# Fitting a nanobody to a hydrophobic patch bordered by acidic residues

A site that mixes exposed hydrophobic side chains with carboxylates poses a chemical problem: a binder must cover the nonpolar surface without stripping water from charges that then have no partner. The target here, a Gfo/Idh/MocA-like oxidoreductase N-terminal domain-containing protein from Panacibacter, presents such a site across a helical stretch and a neighbouring strand. All structures and effects on binding described here are computed, and none is measured.

Target sequence: MDKYKNVGLIECRDHGPVLQMSETSKLNGYNIKKVYLNNNISEKEVKDQYPQAEIVNDTRSIINDALIDLVIVSSPHDADMDIVGEVLEAGKYVRVI

Starting nanobody: EVQLVESGGGLVQAGGSLRLSCAASGSDVRDSDLRWYRQAPGKQRELVASIFVNGNIVYVDSVKGRFTISRDNAENTLYLQMNSLKPEDTAVYYCWDRNPRLGGKPYWGQGTQVTVSS

A model of the two together, with the target as the first chain:
Amino acid sequence: MDKYKNVGLIECRDHGPVLQMSETSKLNGYNIKKVYLNNNISEKEVKDQYPQAEIVNDTRSIINDALIDLVIVSSPHDADMDIVGEVLEAGKYVRVI
Amino acid sequence: EVQLVESGGGLVQAGGSLRLSCAASGSDVRDSDLRWYRQAPGKQRELVASIFVNGNIVYVDSVKGRFTISRDNAENTLYLQMNSLKPEDTAVYYCWDRNPRLGGKPYWGQGTQVTVSS
Repeated sequence: MDKYKNVGLIECRDHGPVLQMSETSKLNGYNIKKVYLNNNISEKEVKDQYPQAEIVNDTRSIINDALIDLVIVSSPHDADMDIVGEVLEAGKYVRVI
Repeated sequence: EVQLVESGGGLVQAGGSLRLSCAASGSDVRDSDLRWYRQAPGKQRELVASIFVNGNIVYVDSVKGRFTISRDNAENTLYLQMNSLKPEDTAVYYCWDRNPRLGGKPYWGQGTQVTVSS
């Protein structure tokens, strides 16, 4: 655990702020590199929380990124679980929060 | 017609255990994506755990390490073993089945109440 992992965030929650840094810091050593918003949360809110992260328009930009080892899927609805399945099939670790 | 019947809910003290069962008919669990959801009063229904048809398993972070999802293909039944229960686990628990061989329409059980007292 001495090395940061590159992490993708797929934010699905309907309301409230994007997944907060304090929640992700429990993952110890993670670096949020890409964020996909599957909702109406503003990009400004995401940049306030994750200023170094790239905001992407397609989950495949995360799933197919060889440098991303872990994908966090925040508050998925029923249909969003297909994305979780795709992450697992791509050989990546997933955490559902 | 797909029918899902949950059982095993009840009242339990914090720290206790329960095992939920979901007996399926009209859908072969071997061919299905299977999930447990829960809904606490006044809250939206949320994922608890999923088994994908290919055998991959995922848990919501809040139950990881405490809950175990499994299936018994011979009995056509989905299970949720719940250990180290907390008051925040109190909810109605629903099983969910989506079988691509049957057109991929999701089906829900009627739910079973789990109440964890402090």

Numbering is sequential along each chain and follows no antibody scheme. The target's helical stretch contributes Asp78, Met81, Asp82, Val84, Gly85, Leu88 and Glu89, and its strand contributes Val94 to Ile97. Each step mutates the best nanobody so far, called the incumbent, and is compared with it.

## CDR3 at the edge of the site

Step 1, Pro106→Ser in CDR3, is predicted to be neutral. Neither the rigid proline nor the small, polar serine keeps a steady contact with the target, and the starting design remains the incumbent.

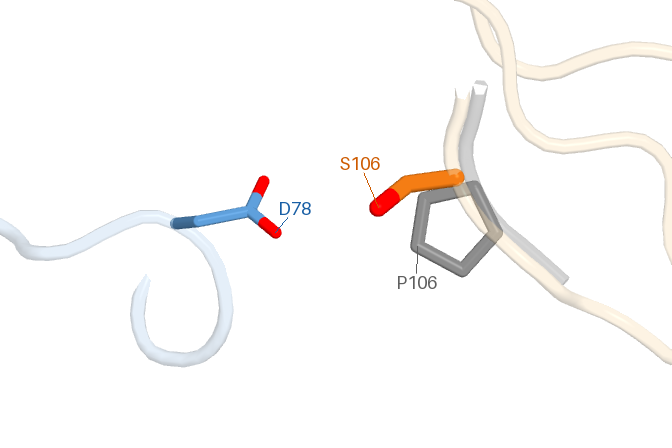
Pro106→Ser is shown near target Asp78, with the old side chain in gray, the new one in orange and the target in blue. Dashes in these pictures mark polar contacts in a single prediction; the description keeps to bonds found in a majority of the models.

## CDR1 and CDR2 against the helical stretch

In step 2, Arg35→Tyr in CDR1 is predicted to weaken binding greatly. The arginine hydrogen-bonds to the backbone of target Asp78 and lies against target Met81, whereas the tyrosine variant has no reliable placement and is dropped. A long, flexible cation probably suits this spot, offering methylenes to the methionine and hydrogen-bond donors to an acidic neighbourhood.

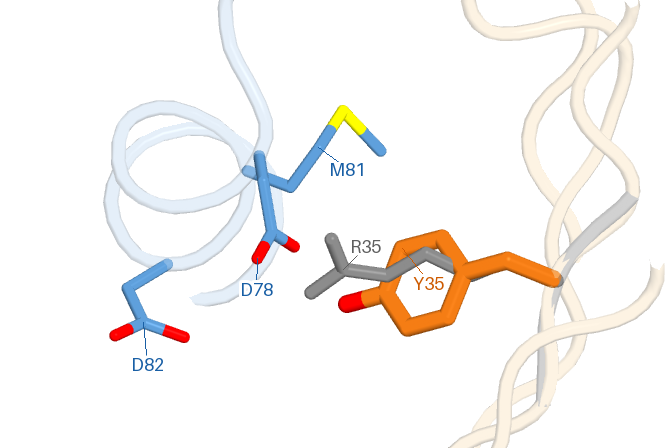
Arg35→Tyr is overlaid on the incumbent's pose beside target Asp78, Met81 and Asp82.

Step 3 combines Arg35→Lys with Phe52→Ile and Asn54→Arg in CDR2, and is predicted to be strongly deleterious. In the incumbent, Phe52 covers target Val84, Gly85 and Leu88, while Asn54 only grazes target Glu89. The variant cannot be positioned with confidence. Keeping a positive charge at 35 and a hydrophobe at 52 is not enough in this combination, though no single mutation can be blamed.

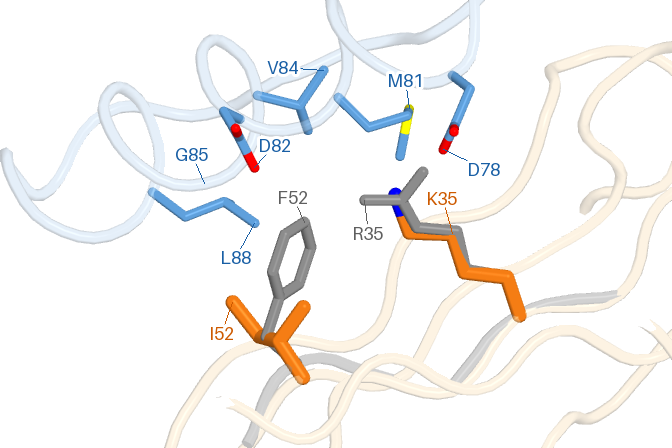
Phe52→Ile and Arg35→Lys are overlaid on the incumbent's pose near target Asp78, Met81, Val84, Gly85 and Leu88.

Ser50→Thr, Asn54→Asp and Tyr59→Phe, all in CDR2, make up step 4 and are predicted to weaken binding sharply. The original residues only brush target Met81, Glu89 and Val96, respectively, yet the variant yields no dependable complex. Repulsion between the new aspartate and target Glu89 is one possible cause.

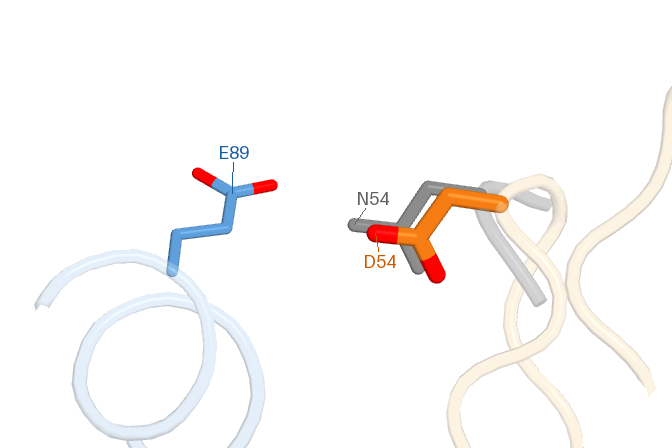
Asn54→Asp is overlaid on the incumbent's pose next to target Glu89.

Step 5 introduces Arg35→Trp, Ser50→Trp and, in CDR3, Arg98→Lys, a set predicted to be highly deleterious. Both tryptophans rest on target Met81, with Trp50 also reaching target Val84, and Lys98 preserves the arginine's salt bridge to target Asp82. Position 35, however, loses its hydrogen bond to the target's Asp78 backbone. The added nonpolar contact apparently does not repay that loss or the cost of housing such large rings.

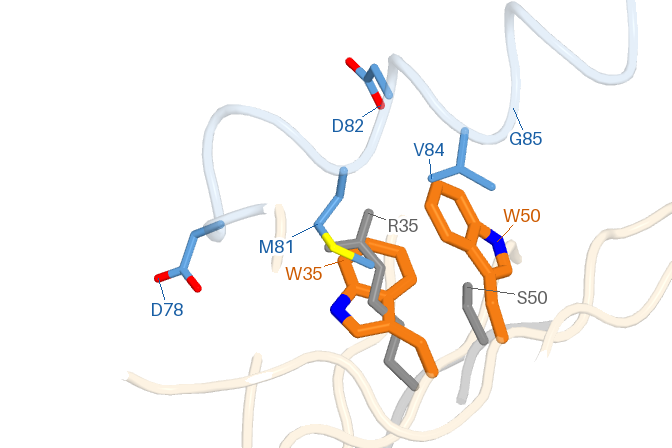
Ser50→Trp and Arg35→Trp are shown with target Asp78, Met81, Asp82 and Val84.

For step 6, the CDR2 mutations Phe52→Val, Asn56→Asp and Tyr59→Phe are predicted to weaken binding severely. No trustworthy pose emerges, so any explanation rests on the old contacts. Valine probably covers less of the helix than the phenyl ring, and aspartate puts a charge where Asn56 leans on target Leu88. None of the mutations so far is kept.

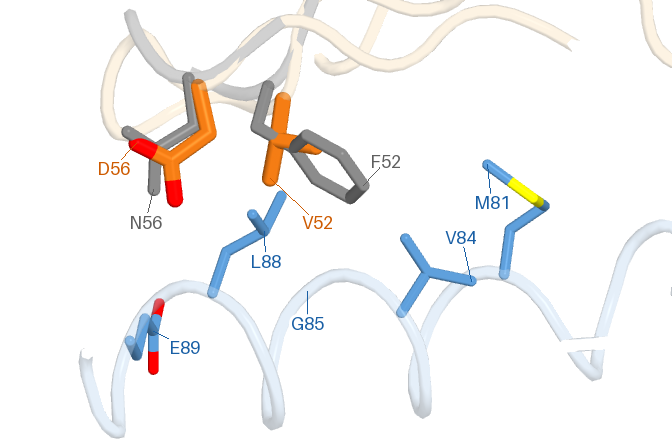
Phe52→Val and Asn56→Asp are overlaid on the incumbent's pose near target Val84, Gly85, Leu88 and Glu89.

Step 7, Asp28→Thr in CDR1, is predicted to leave binding about the same. Neither residue engages the target steadily, so removing this negative charge seems to matter little. The incumbent stays.

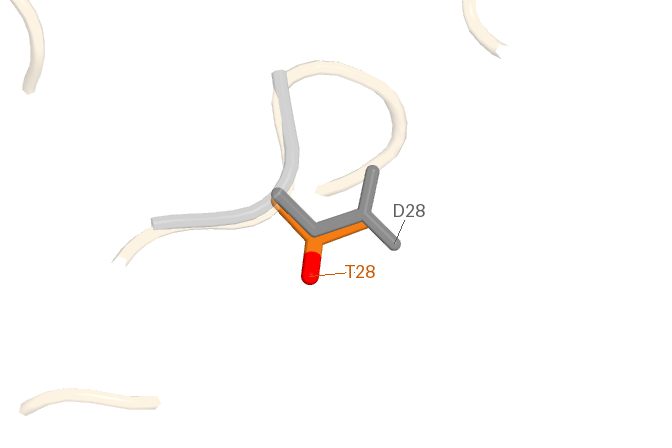
Asp28→Thr is shown with no target residue close enough to draw.

Phe52→Tyr, in step 8, is predicted to strengthen binding. The ring still lies over target Gly85 and Leu88, and the residue now hydrogen-bonds to the target backbone at Met81 and Gly85. Glycine has no side chain, which probably lets a flat ring come close enough for its hydroxyl to reach the main chain. This appears to outweigh the loss of packing between the ring and target Val84, and between binder Val60 and target Ile97. Tyr52 is carried forward.

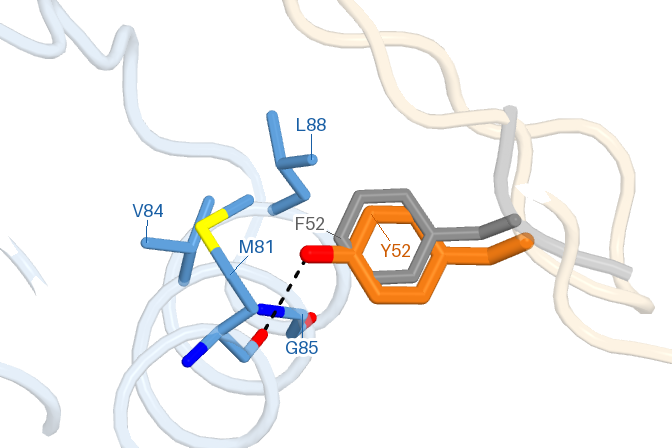
Phe52→Tyr is shown against target Met81, Val84, Gly85 and Leu88.

## The loops and the target's aspartates

Step 9, Trp96→Ala in CDR3, is predicted to be beneficial. Neither side chain has a lasting target contact, but the surrounding interface changes. Binder Arg35 trades its hydrogen bond to the target's Asp78 backbone for a salt bridge with that residue, while binder Arg45 loses its own bridge to it. In the nanobody framework, Trp108 now meets target Asp78 and Leu47 reaches target Val96. The effect seems indirect, perhaps because removing the bulky indole lets neighbours resettle. Ala96 joins the incumbent.

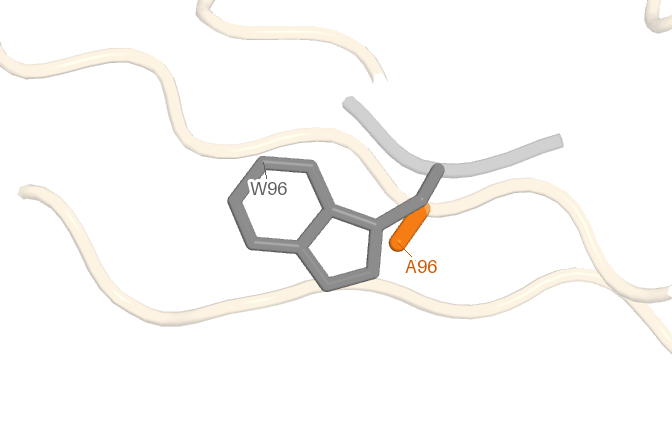
Trp96→Ala is shown with no target residue within drawing range.

In step 10, Val53→Arg in CDR2 is predicted to be neutral. Although it adjoins Tyr52, the position makes no stable target contact with either side chain. The added positive charge finds no partner and is not retained.

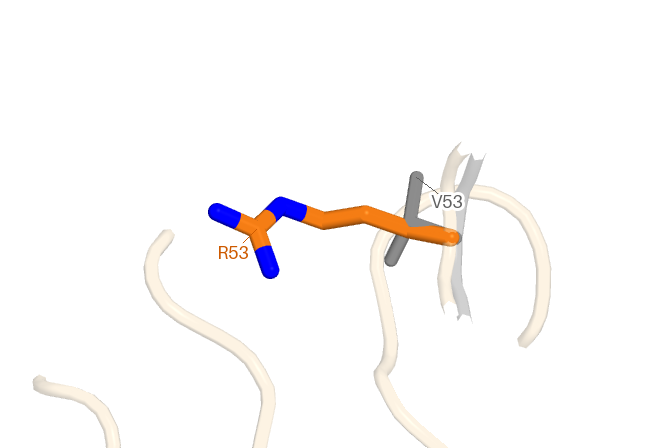
Val53→Arg is shown without target residues, none being near enough.

Together, Asp28→Asn, Arg98→Lys and Pro106→Ser in step 11 are predicted to strengthen binding. In the current incumbent, Arg98 only skims target Asp78 and Ala79, and lysine restores the salt bridge to target Asp82. Ser106 hydrogen-bonds to target Asp78, which the proline hardly reaches, while position 28 stays out of contact. The new polar pairings plausibly explain the gain, but their shares cannot be separated. Pro106→Ser alone is predicted to be neutral in step 1, so any benefit from it probably depends on other mutations. All three are carried forward.

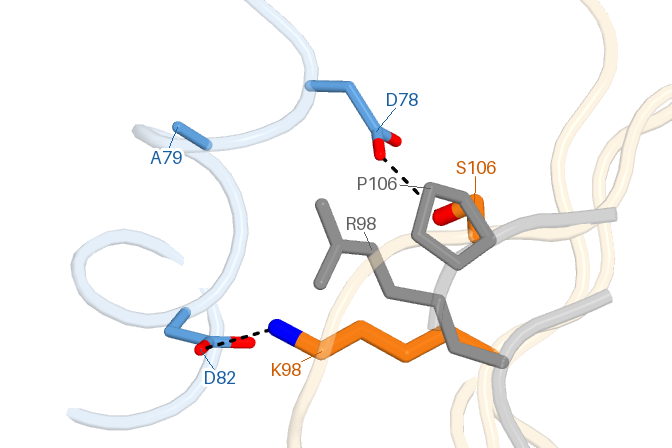
Arg98→Lys and Pro106→Ser are shown with target Asp78, Ala79 and Asp82.

Step 12 makes Arg35→Thr, Tyr59→Glu and Ser106→Glu, and is predicted to be strongly deleterious. The variant has no well-defined bound arrangement. Threonine cannot reproduce the arginine's salt bridge to target Asp78, and Glu106 replaces a hydrogen-bond partner of that aspartate with a like charge. Together with another acid at position 59, which lightly contacts target Val96 in the incumbent, this probably spoils the charge match.

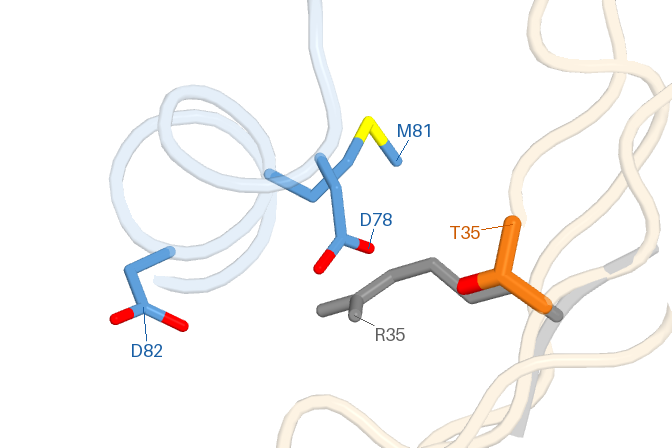
Arg35→Thr is overlaid on the incumbent's pose beside target Asp78, Met81 and Asp82.

## CDR2 over the hydrophobic patch

Asn56→Tyr, in step 13, is predicted to weaken binding greatly. Where asparagine touches only target Leu88, tyrosine also reaches target Val84, Val94 and Val96 and hydrogen-bonds to the Val96 backbone. The nanobody shifts, with Leu47 gaining a backbone hydrogen bond to target Asp78, Val58 meeting target Met81, and Asp33 leaving the like charge of target Asp82. However, binder Arg35 loses its salt bridge to target Asp78, and binder Tyr37 loses its hydrogen bond to it. Those pairings appear to be worth more than the gains.

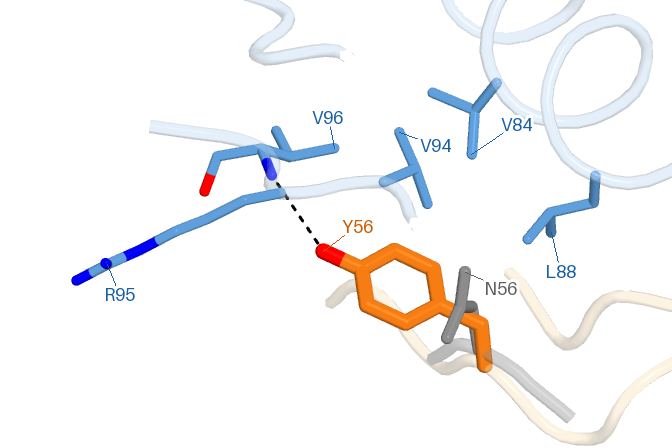
Asn56→Tyr is shown with the old binder laid onto the new pose, near target Val84, Leu88, Val94 and Val96.

Step 14 joins Asn56→Tyr with Arg35→Thr and Tyr59→Arg, and is predicted to be highly deleterious. The complex cannot be modelled reliably. The set repeats the tyrosine of step 13 and removes the arginine that engages target Asp78 and Met81. A new arginine at the peripheral position 59 apparently does not compensate.

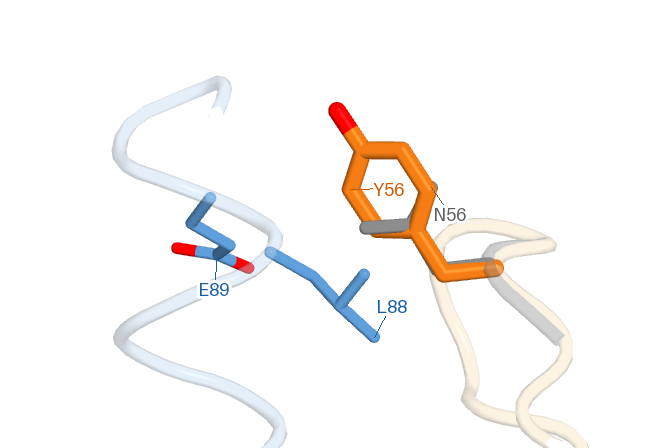
Asn56→Tyr is overlaid on the incumbent's pose near target Leu88 and Glu89.

In step 15, Tyr52→Thr is predicted to weaken binding sharply. Threonine keeps a hydroxyl, but it is probably too short to reach the target backbone at Met81 and Gly85 or to cover target Leu88. The variant finds no convincing pose.

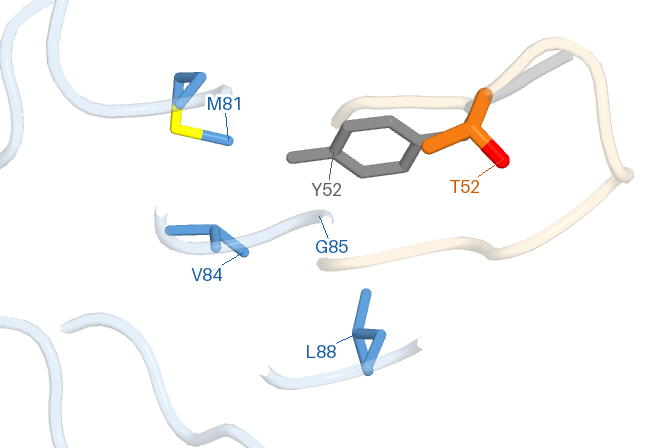
Tyr52→Thr is overlaid on the incumbent's pose against target Met81, Val84, Gly85 and Leu88.

Tyr52→Gln, in step 16, is predicted to be severely deleterious. Glutamine is longer than threonine and can donate hydrogen bonds, yet the nanobody's placement is again uncertain. This suggests that a polar group here needs the aromatic ring lying over target Gly85 and Leu88.

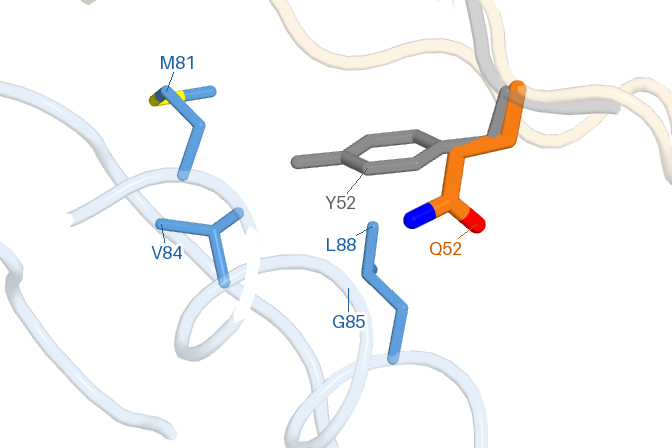
Tyr52→Gln is overlaid on the incumbent's pose against target Met81, Val84, Gly85 and Leu88.

Step 17 combines Ser50→Gly, Tyr52→Arg and Val58→Ala, and is predicted to weaken binding greatly. The mutations remove a small side chain near target Met81, exchange the tyrosine ring for a charge, and shorten the residue that contacts target Val84 and Val94. With no credible pose, lost nonpolar coverage is only a likely explanation. The incumbent is unchanged.

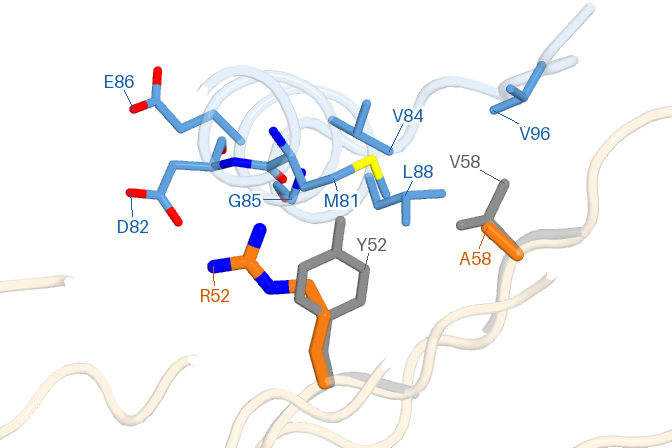
Tyr52→Arg and Val58→Ala are overlaid on the incumbent's pose near target Met81, Val84, Gly85, Leu88 and Val96.

## The interface as a whole

The best design is that of step 11, carrying Asp28→Asn, Phe52→Tyr, Trp96→Ala, Arg98→Lys and Pro106→Ser. It is predicted to bind far better than the start, and its interface is modelled with confidence.

Final nanobody: EVQLVESGGGLVQAGGSLRLSCAASGSNVRDSDLRWYRQAPGKQRELVASIYVNGNIVYVDSVKGRFTISRDNAENTLYLQMNSLKPEDTAVYYCADKNPRLGGKSYWGQGTQVTVSS

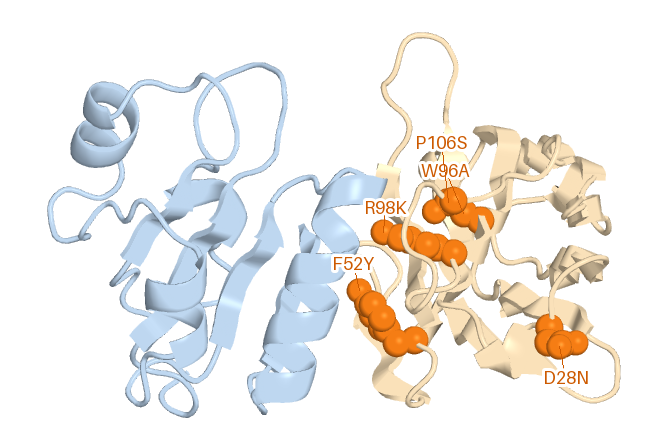
The final complex shows the target in pale blue and the nanobody in pale orange, with side chains that differ from the start as orange spheres.

The predictions favor a binder that covers the nonpolar patch while pairing the acids around it. Binder position 52 is best served by tyrosine, with a ring for target Gly85 and Leu88 and a hydroxyl for the helix backbone. Position 35 favors arginine, which engages target Asp78 alongside binder Tyr37, Ser106 and Trp108, apparently helped by a small side chain at binder position 96. A cation at 98 pairs with target Asp82, and the uncharged Asn54 hydrogen-bonds to target Glu89. Along the strand, the binder's Leu47, Val58 and Val60 supply nonpolar contact, and its Asp61 pairs with target Arg95 and the Val96 backbone, although no step tests these four individually.

The predictions disfavor replacing Arg35, removing the ring at 52, and placing a bulky tyrosine at 56, which gains contacts but shifts the pose. New acids near the target's carboxylates also look unfavorable, though they appear only in combination with other mutations.